Sequence changes in a minibinder against a TonB-dependent receptor plug domain-containing protein

The target is a TonB-dependent receptor plug domain-containing protein from the Chryseobacterium group.

Target sequence: MKVVLLFILFSNFLFAQNKFDSLTSKIKNLEWMRNLKNTENKGEKIQLIIKKIKTDSIVPQNLISNDLVLRDGEDFSNKCKILFFLENNKHLILFDLNKQPNFSIILNVLNQNTVKEINLLNIEDATKSYGGRGGCGAIILHSDKSKLSKQIGELQKKIKKGRKKKDF

Starting binder sequence: DLDAMSPDDLRNMERVYRAHLALYDSEDEAVAAFRGAFRNFFRAKFGDDEGLFERMFREFVAEARRRLQ

Predicted starting complex, target first:
Amino acid sequence: MKVVLLFILFSNFLFAQNKFDSLTSKIKNLEWMRNLKNTENKGEKIQLIIKKIKTDSIVPQNLISNDLVLRDGEDFSNKCKILFFLENNKHLILFDLNKQPNFSIILNVLNQNTVKEINLLNIEDATKSYGGRGGCGAIILHSDKSKLSKQIGELQKKIKKGRKKKDF
Amino acid sequence: DLDAMSPDDLRNMERVYRAHLALYDSEDEAVAAFRGAFRNFFRAKFGDDEGLFERMFREFVAEARRRLQ
């Protein structure tokens, strides 16, 4: 009984580790980017992007941006996440649902009508702009819808207020 | 000194600045990391002039902070 329970717990740990490794794989993320580039329909592109943002929510961004290089000198250059941004007029947000799950509300209103343009940055351009965090590339969604701009502004205001209370 | 930057360059660097604010937990960390991105831009456009870089960087960050208030 106890040995079977230990095997079950160990197997669950291995499955979680494998999922994390798959989602942070540079090779697999670059394959995903190529598949996105090959998708002609704008609405389909947006749905693929939304699905990827949600799937990636189990991976903390700080694992890639924190001191992984400082720990033991192991090569972590093969671990990254694609950066997903939304720019709407004066607002820019990063879709990292692990850190800020409230931005899922914005994902629910993204479609071919609310997204004006999808800008894909390759690794070279993304790393020039964002450093190591751009190691898998970046995608910038552009929108000019005023209702969406208001929603983003309201969410960012709430996040700043909550952050101040947490920090002190 | 910001007059030396084109409107397109100003918009692009402002986007990059805002992206760093979103990527980091504190403004100080974001500005520190943004300095590297701004240097890459500066080197490509203006070469290696450390004095001009420091002035343009300070002016850019000050203006970006003002516009976000």

All structures and effects on binding described here are computational predictions, not measurements.

Round 1 introduces A19S and A22W into the binder's first helix, and predicted binding rises sharply. A22 only grazes target L94 and K99, whereas W22 lies against L92, I93, L94, Q100, F103, Q156 and I159 and hydrogen-bonds to the L92 backbone. S19 keeps the alanine's contacts with target F85 and Y130 and adds a hydrogen bond to Y130. Burying a large ring in a mostly nonpolar site plausibly explains the gain, although the replacements are not tested separately. This variant becomes the parent sequence.

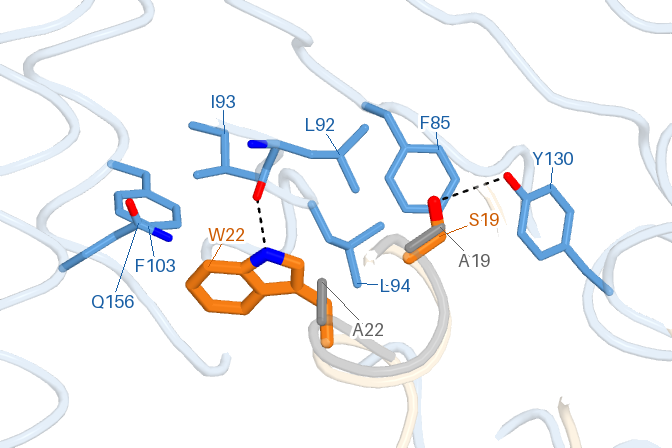
A22W and A19S near target F85, L92, L94, F103 and Y130, with old side chains in gray, new ones in orange and target residues in blue. Each close-up shows one of several predicted models, with close polar atoms joined by dashes; the text counts only contacts that most of the models share.

In round 2, the V16T and H20W variant is predicted to be a much weaker binder than the parent sequence. In the parent, V16 rests on target S129, while H20 hydrogen-bonds to the S129 backbone and touches Y130. The variant cannot be placed reliably on the target. Tryptophan may be too bulky here, though the added polarity of threonine could also matter.

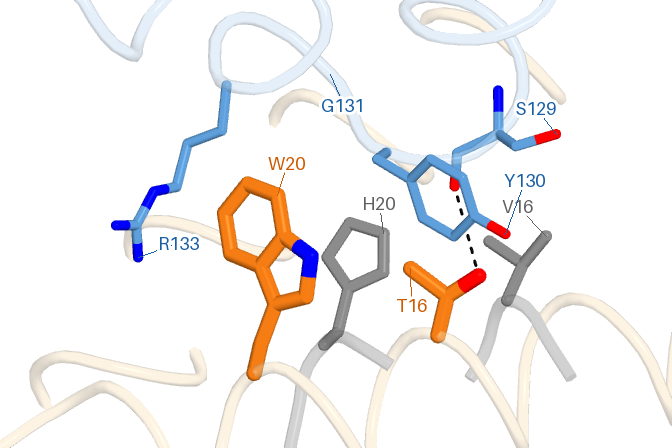
H20W and V16T with target S129, Y130, G131 and R133.

Round 3 combines W22F with A37V and is predicted to reduce affinity greatly. No dependable binding mode emerges. Phenylalanine is smaller than tryptophan and lacks the ring NH that can donate a hydrogen bond to the target's L92 backbone. Valine adds branched bulk where A37, in the second helix, meets target S129. Either change could be responsible.

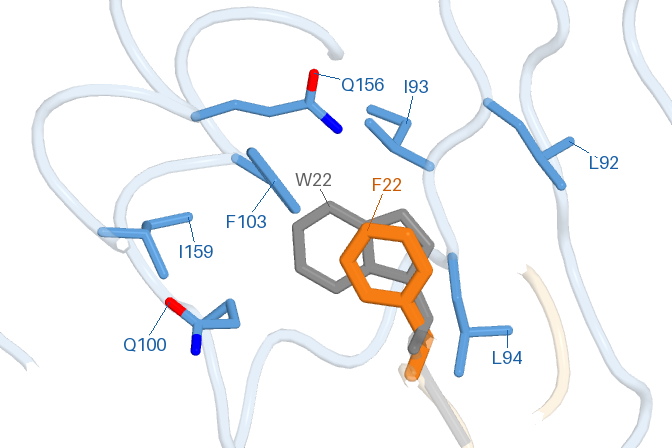
W22F among target L92, I93, L94, F103, Q156 and I159.

In round 4, V16Q with R18M markedly weakens modelled binding. Q16 gains a hydrogen bond to target S129. M18 still touches target L92 but gives up the arginine's contact with H91 and its hydrogen bond to the K90 backbone. The bond between binder S19 and target Y130 also disappears. The new polar contact evidently does not compensate, but the main source of the loss is unclear.

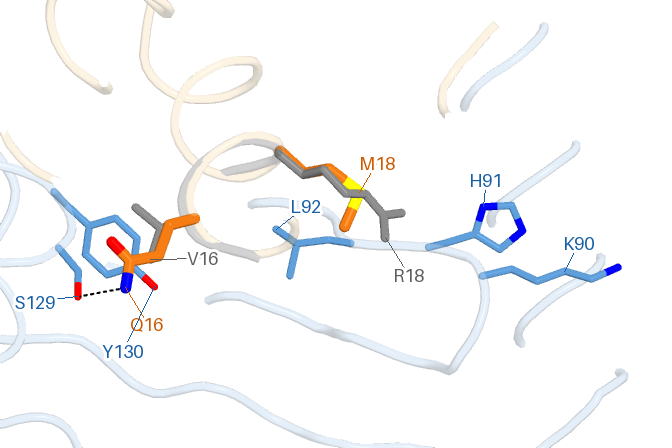
R18M and V16Q with target K90, H91, L92, S129 and Y130.

Round 5 tests R15Y and L23Y, and predicted binding drops steeply. In the parent sequence, R15 forms a salt bridge with target E87, and L23 sits against L94, Y130 and R133, with a backbone hydrogen bond to R133. The variant's position is uncertain. Tyrosine cannot supply the charge at 15 and may fit poorly into the leucine's space at 23.

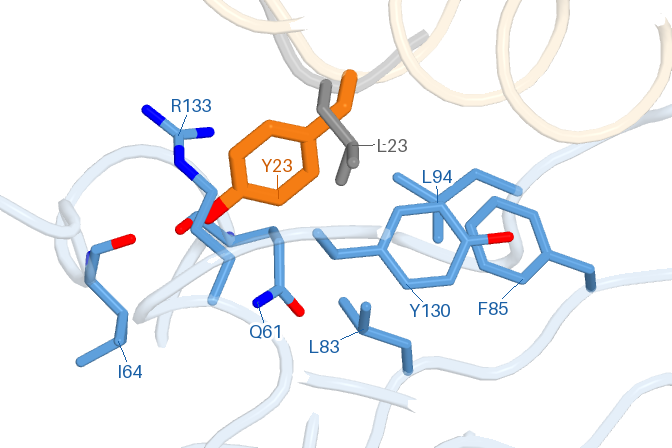
L23Y, overlaid on the parent pose, with target L83, F85, L94, Y130 and R133.

The R15D and L23A variant of round 6 is computed to be a far weaker binder than the parent sequence. It also lacks a well-defined pose. Aspartate would put a negative charge beside target E87, and alanine would remove most of the nonpolar surface that meets L94 and Y130.

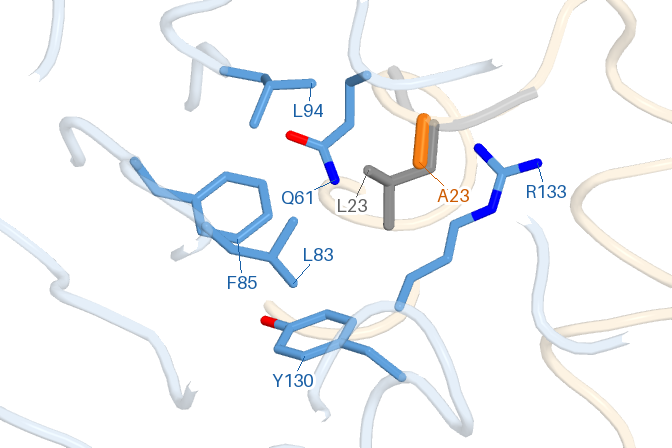
L23A, overlaid on the parent pose, with target L83, F85, L94, Y130 and R133.

In round 7, R18H with S19I is predicted to lower affinity substantially. H18 keeps none of the arginine's target contacts, and I19 touches target F85 and Y130 without the serine's hydrogen bond. The binder shifts: W22 loses its bond to the target's L92 backbone and meets D96 and K99, while R15 and V16 lose packing against target E87 and S129. The larger isoleucine may push the helix out of position.

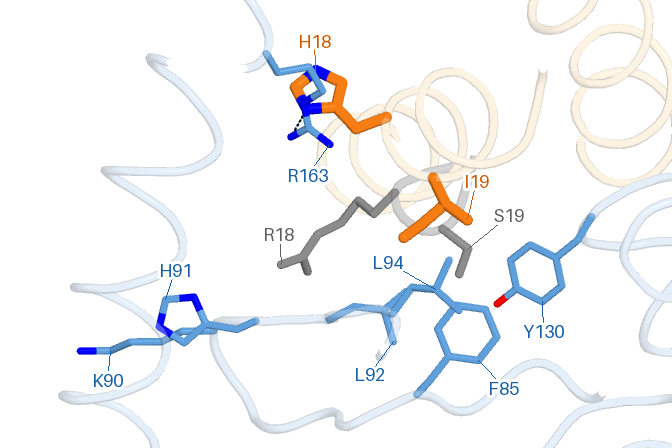
S19I and R18H with target F85, K90, H91, L92 and Y130.

In round 8, S19G with A44E strengthens predicted binding. A44, in the second helix, has no stable target contact, whereas E44 forms a salt bridge with target K128. G19 only brushes target F85, L92 and Y130, so the serine's hydrogen bond appears dispensable. Binder L23 gains contact with target Q61, while R18 and W22 lose packing against target H91 and L92, respectively. The gain may reflect the charge pair, reduced bulk at 19, or both. This variant becomes the parent sequence.

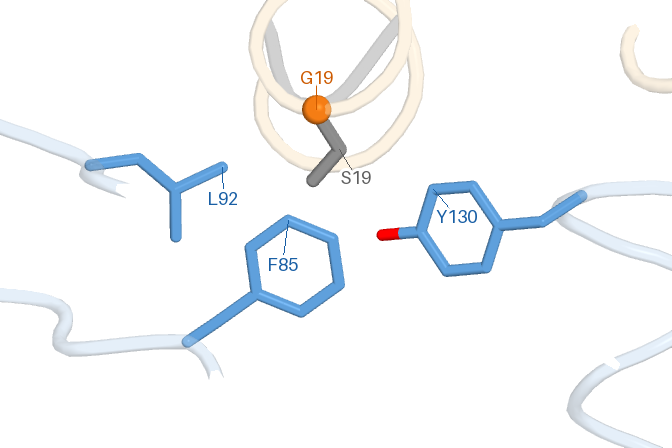
S19G with target F85, L92 and Y130.

Round 9 introduces A33G and L68A, and predicted binding stays about level. Neither residue at 33 contacts the target consistently. In the third helix, L68 only skims target K160, and A68 makes a backbone hydrogen bond to it. The E44 salt bridge and the contact of L23 with target Q61 both lapse, suggesting that neither is essential. The parent sequence is retained.

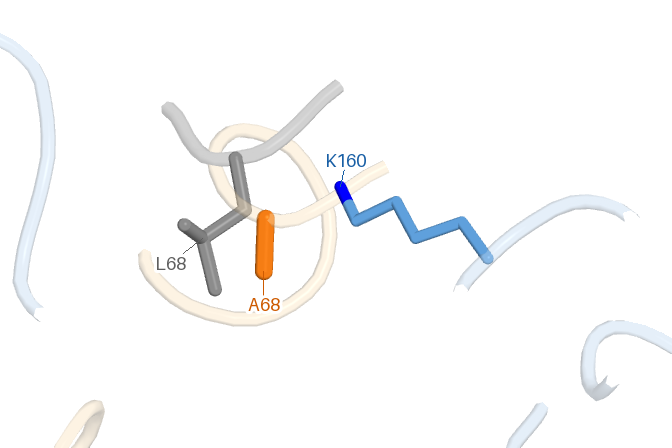
L68A beside target K160.

In round 10, the L23F and A37M variant is a much weaker binder than the parent sequence in the prediction. F23 keeps the leucine's contacts with target L83, L94, Y130 and R133 but loses Q61 and the backbone hydrogen bond to R133. M37 still touches target S129, yet binder N40 and E44 both lose their interactions with K128. The longer methionine may hold the second helix away from the target.

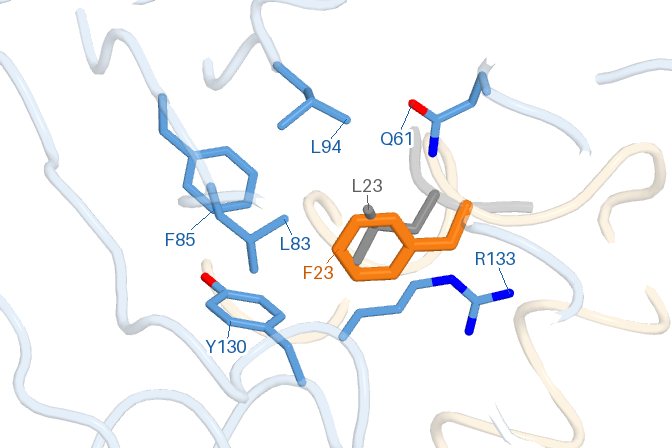
L23F with target Q61, L83, L94, Y130 and R133.

Round 11 pairs L23F with E44R and is predicted to reduce affinity. R44 replaces the salt bridge with a positive charge close to target K128. As in round 10, F23 lacks the backbone bond to target R133, and W22 loses contact with target I159, so the larger ring may subtly displace the first helix. The decline is milder than before, which suggests that A37M costs more than E44R.

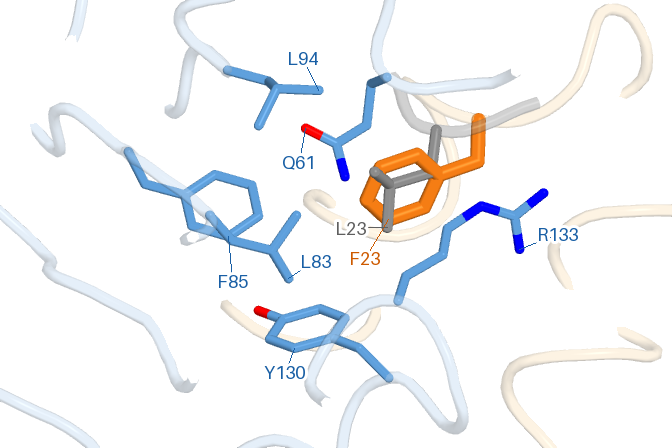
L23F with target Q61, L83, F85, L94, Y130 and R133.

In round 12, W22N with V31I weakens computed binding. N22 hydrogen-bonds to the backbone of target L92 and L94 and still touches I93 and L94, but no longer reaches Q100, F103, Q156 or I159. Neither valine nor isoleucine at 31 engages the target steadily. The loss therefore probably comes from position 22, where extra hydrogen bonding does not replace the buried ring.

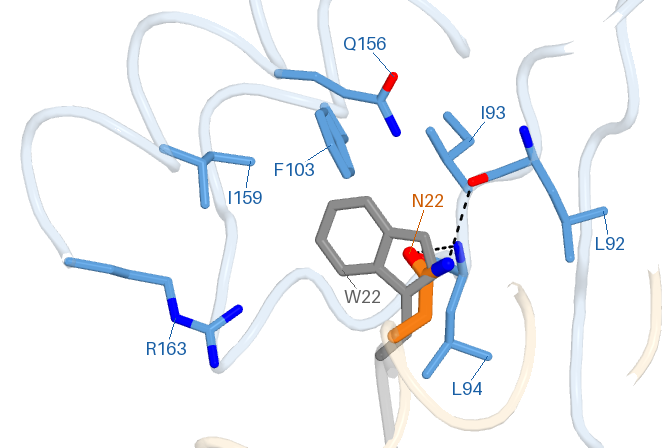
W22N among target L92, I93, L94, F103, Q156 and I159.

With R15I and L23D in round 13, predicted binding falls sharply. The variant finds no convincing placement. Isoleucine cannot form the salt bridge to target E87, and aspartate would bring a charge against target L83 and L94, a likely penalty despite the nearby R133.

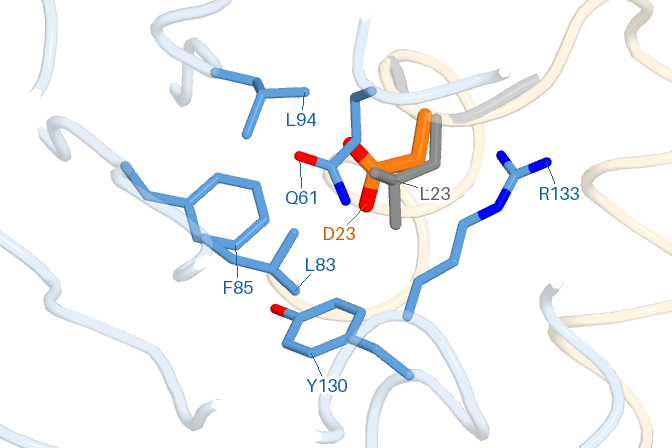
L23D, overlaid on the parent pose, with target L83, F85, L94, Y130 and R133.

The L21D and A37G variant of round 14 is expected to be a far weaker binder than the parent sequence. D21 turns a marginal contact with target R163 into a salt bridge, while G37 retains only a faint contact with K128 and S129, having lost the methyl group that rests on S129. These contacts do not account for so large a decline. Both replacements may destabilize the binder's helices.

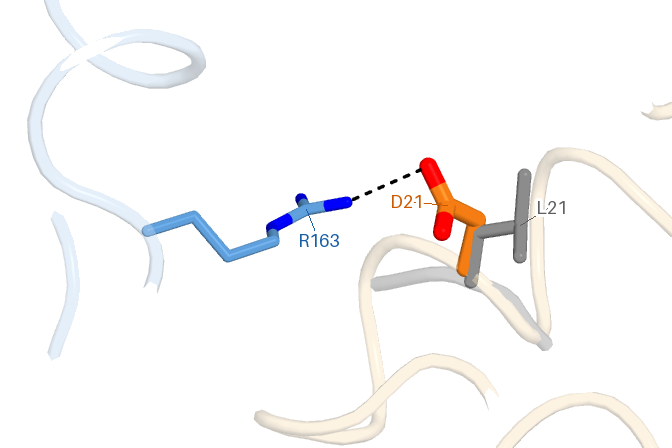
L21D beside target R163.

In round 15, L23N with A37E is predicted to diminish affinity greatly. The bound arrangement is unresolved. Asparagine would put a polar amide against target L83 and L94, and glutamate would add length and charge where alanine fits against target S129.

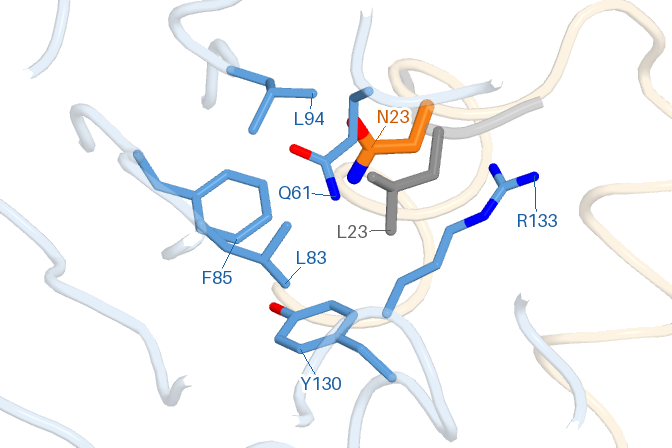
L23N, overlaid on the parent pose, with target L83, F85, L94, Y130 and R133.

In round 16, L23Q with N40Y severely weakens modelled binding. No reliable complex is obtained. Glutamine is near leucine in size but polar, and tyrosine removes the amide with which N40, in the second helix, can hydrogen-bond to the target's K128 backbone.

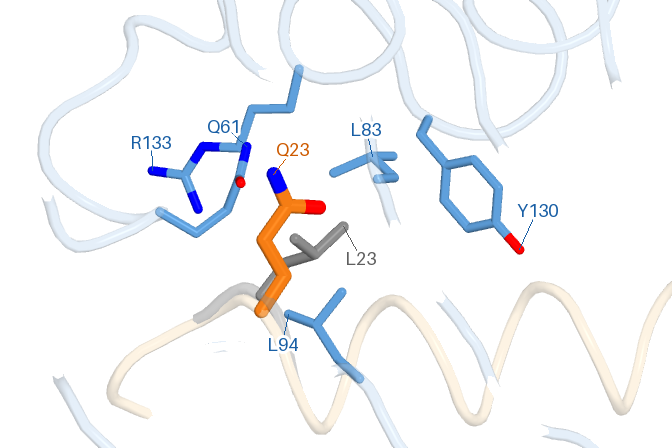
L23Q, overlaid on the parent pose, with target Q61, L83, L94, Y130 and R133.

Round 17 combines L23Q with D25Y, and predicted binding drops steeply. The pose is again undetermined. Tyrosine removes the charge that pairs D25, in the loop after the first helix, with target K99. The repeated result makes L23Q a likely contributor, although both of its partner replacements also remove an interaction.

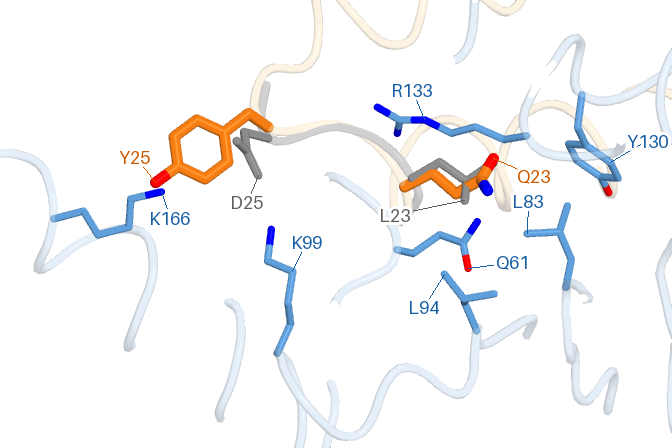
L23Q and D25Y, overlaid on the parent pose, with target L83, L94, K99, Y130 and R133.

The best design is the round 8 variant, which differs from the start by A19G, A22W and A44E. It has a confidently modelled interface and is predicted to bind far more strongly than the starting binder.

Final binder sequence: DLDAMSPDDLRNMERVYRGHLWLYDSEDEAVAAFRGAFRNFFREKFGDDEGLFERMFREFVAEARRRLQ

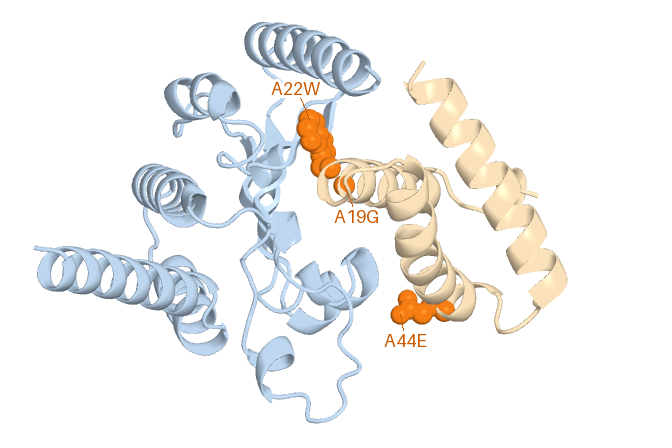
The final complex, with the target in pale blue, the binder in pale orange and side chains that differ from the start as orange spheres.

The predictions favor a binder whose first helix presents tryptophan at 22, spanning target L92 to L94, F103 and I159, and leucine at 23, against L83, L94, Y130 and R133. Every variant that replaces either residue fares worse, although each also carries a second change. Small residues are favored at 19, facing target F85 and Y130, and alanine at 37, facing S129. The best design also keeps V16 and H20 against target S129 and Y130, and R18 against L92. Its polar contacts pair binder R15 with target E87, D25 with K99, and N40 and E44 with K128, with less certain support for the E44 salt bridge. The predictions argue against losing the positive charge at 15, adding bulk at 19, 20 or 37, placing polar, smaller or aromatic residues at 23, and trading the ring at 22 for additional hydrogen bonds.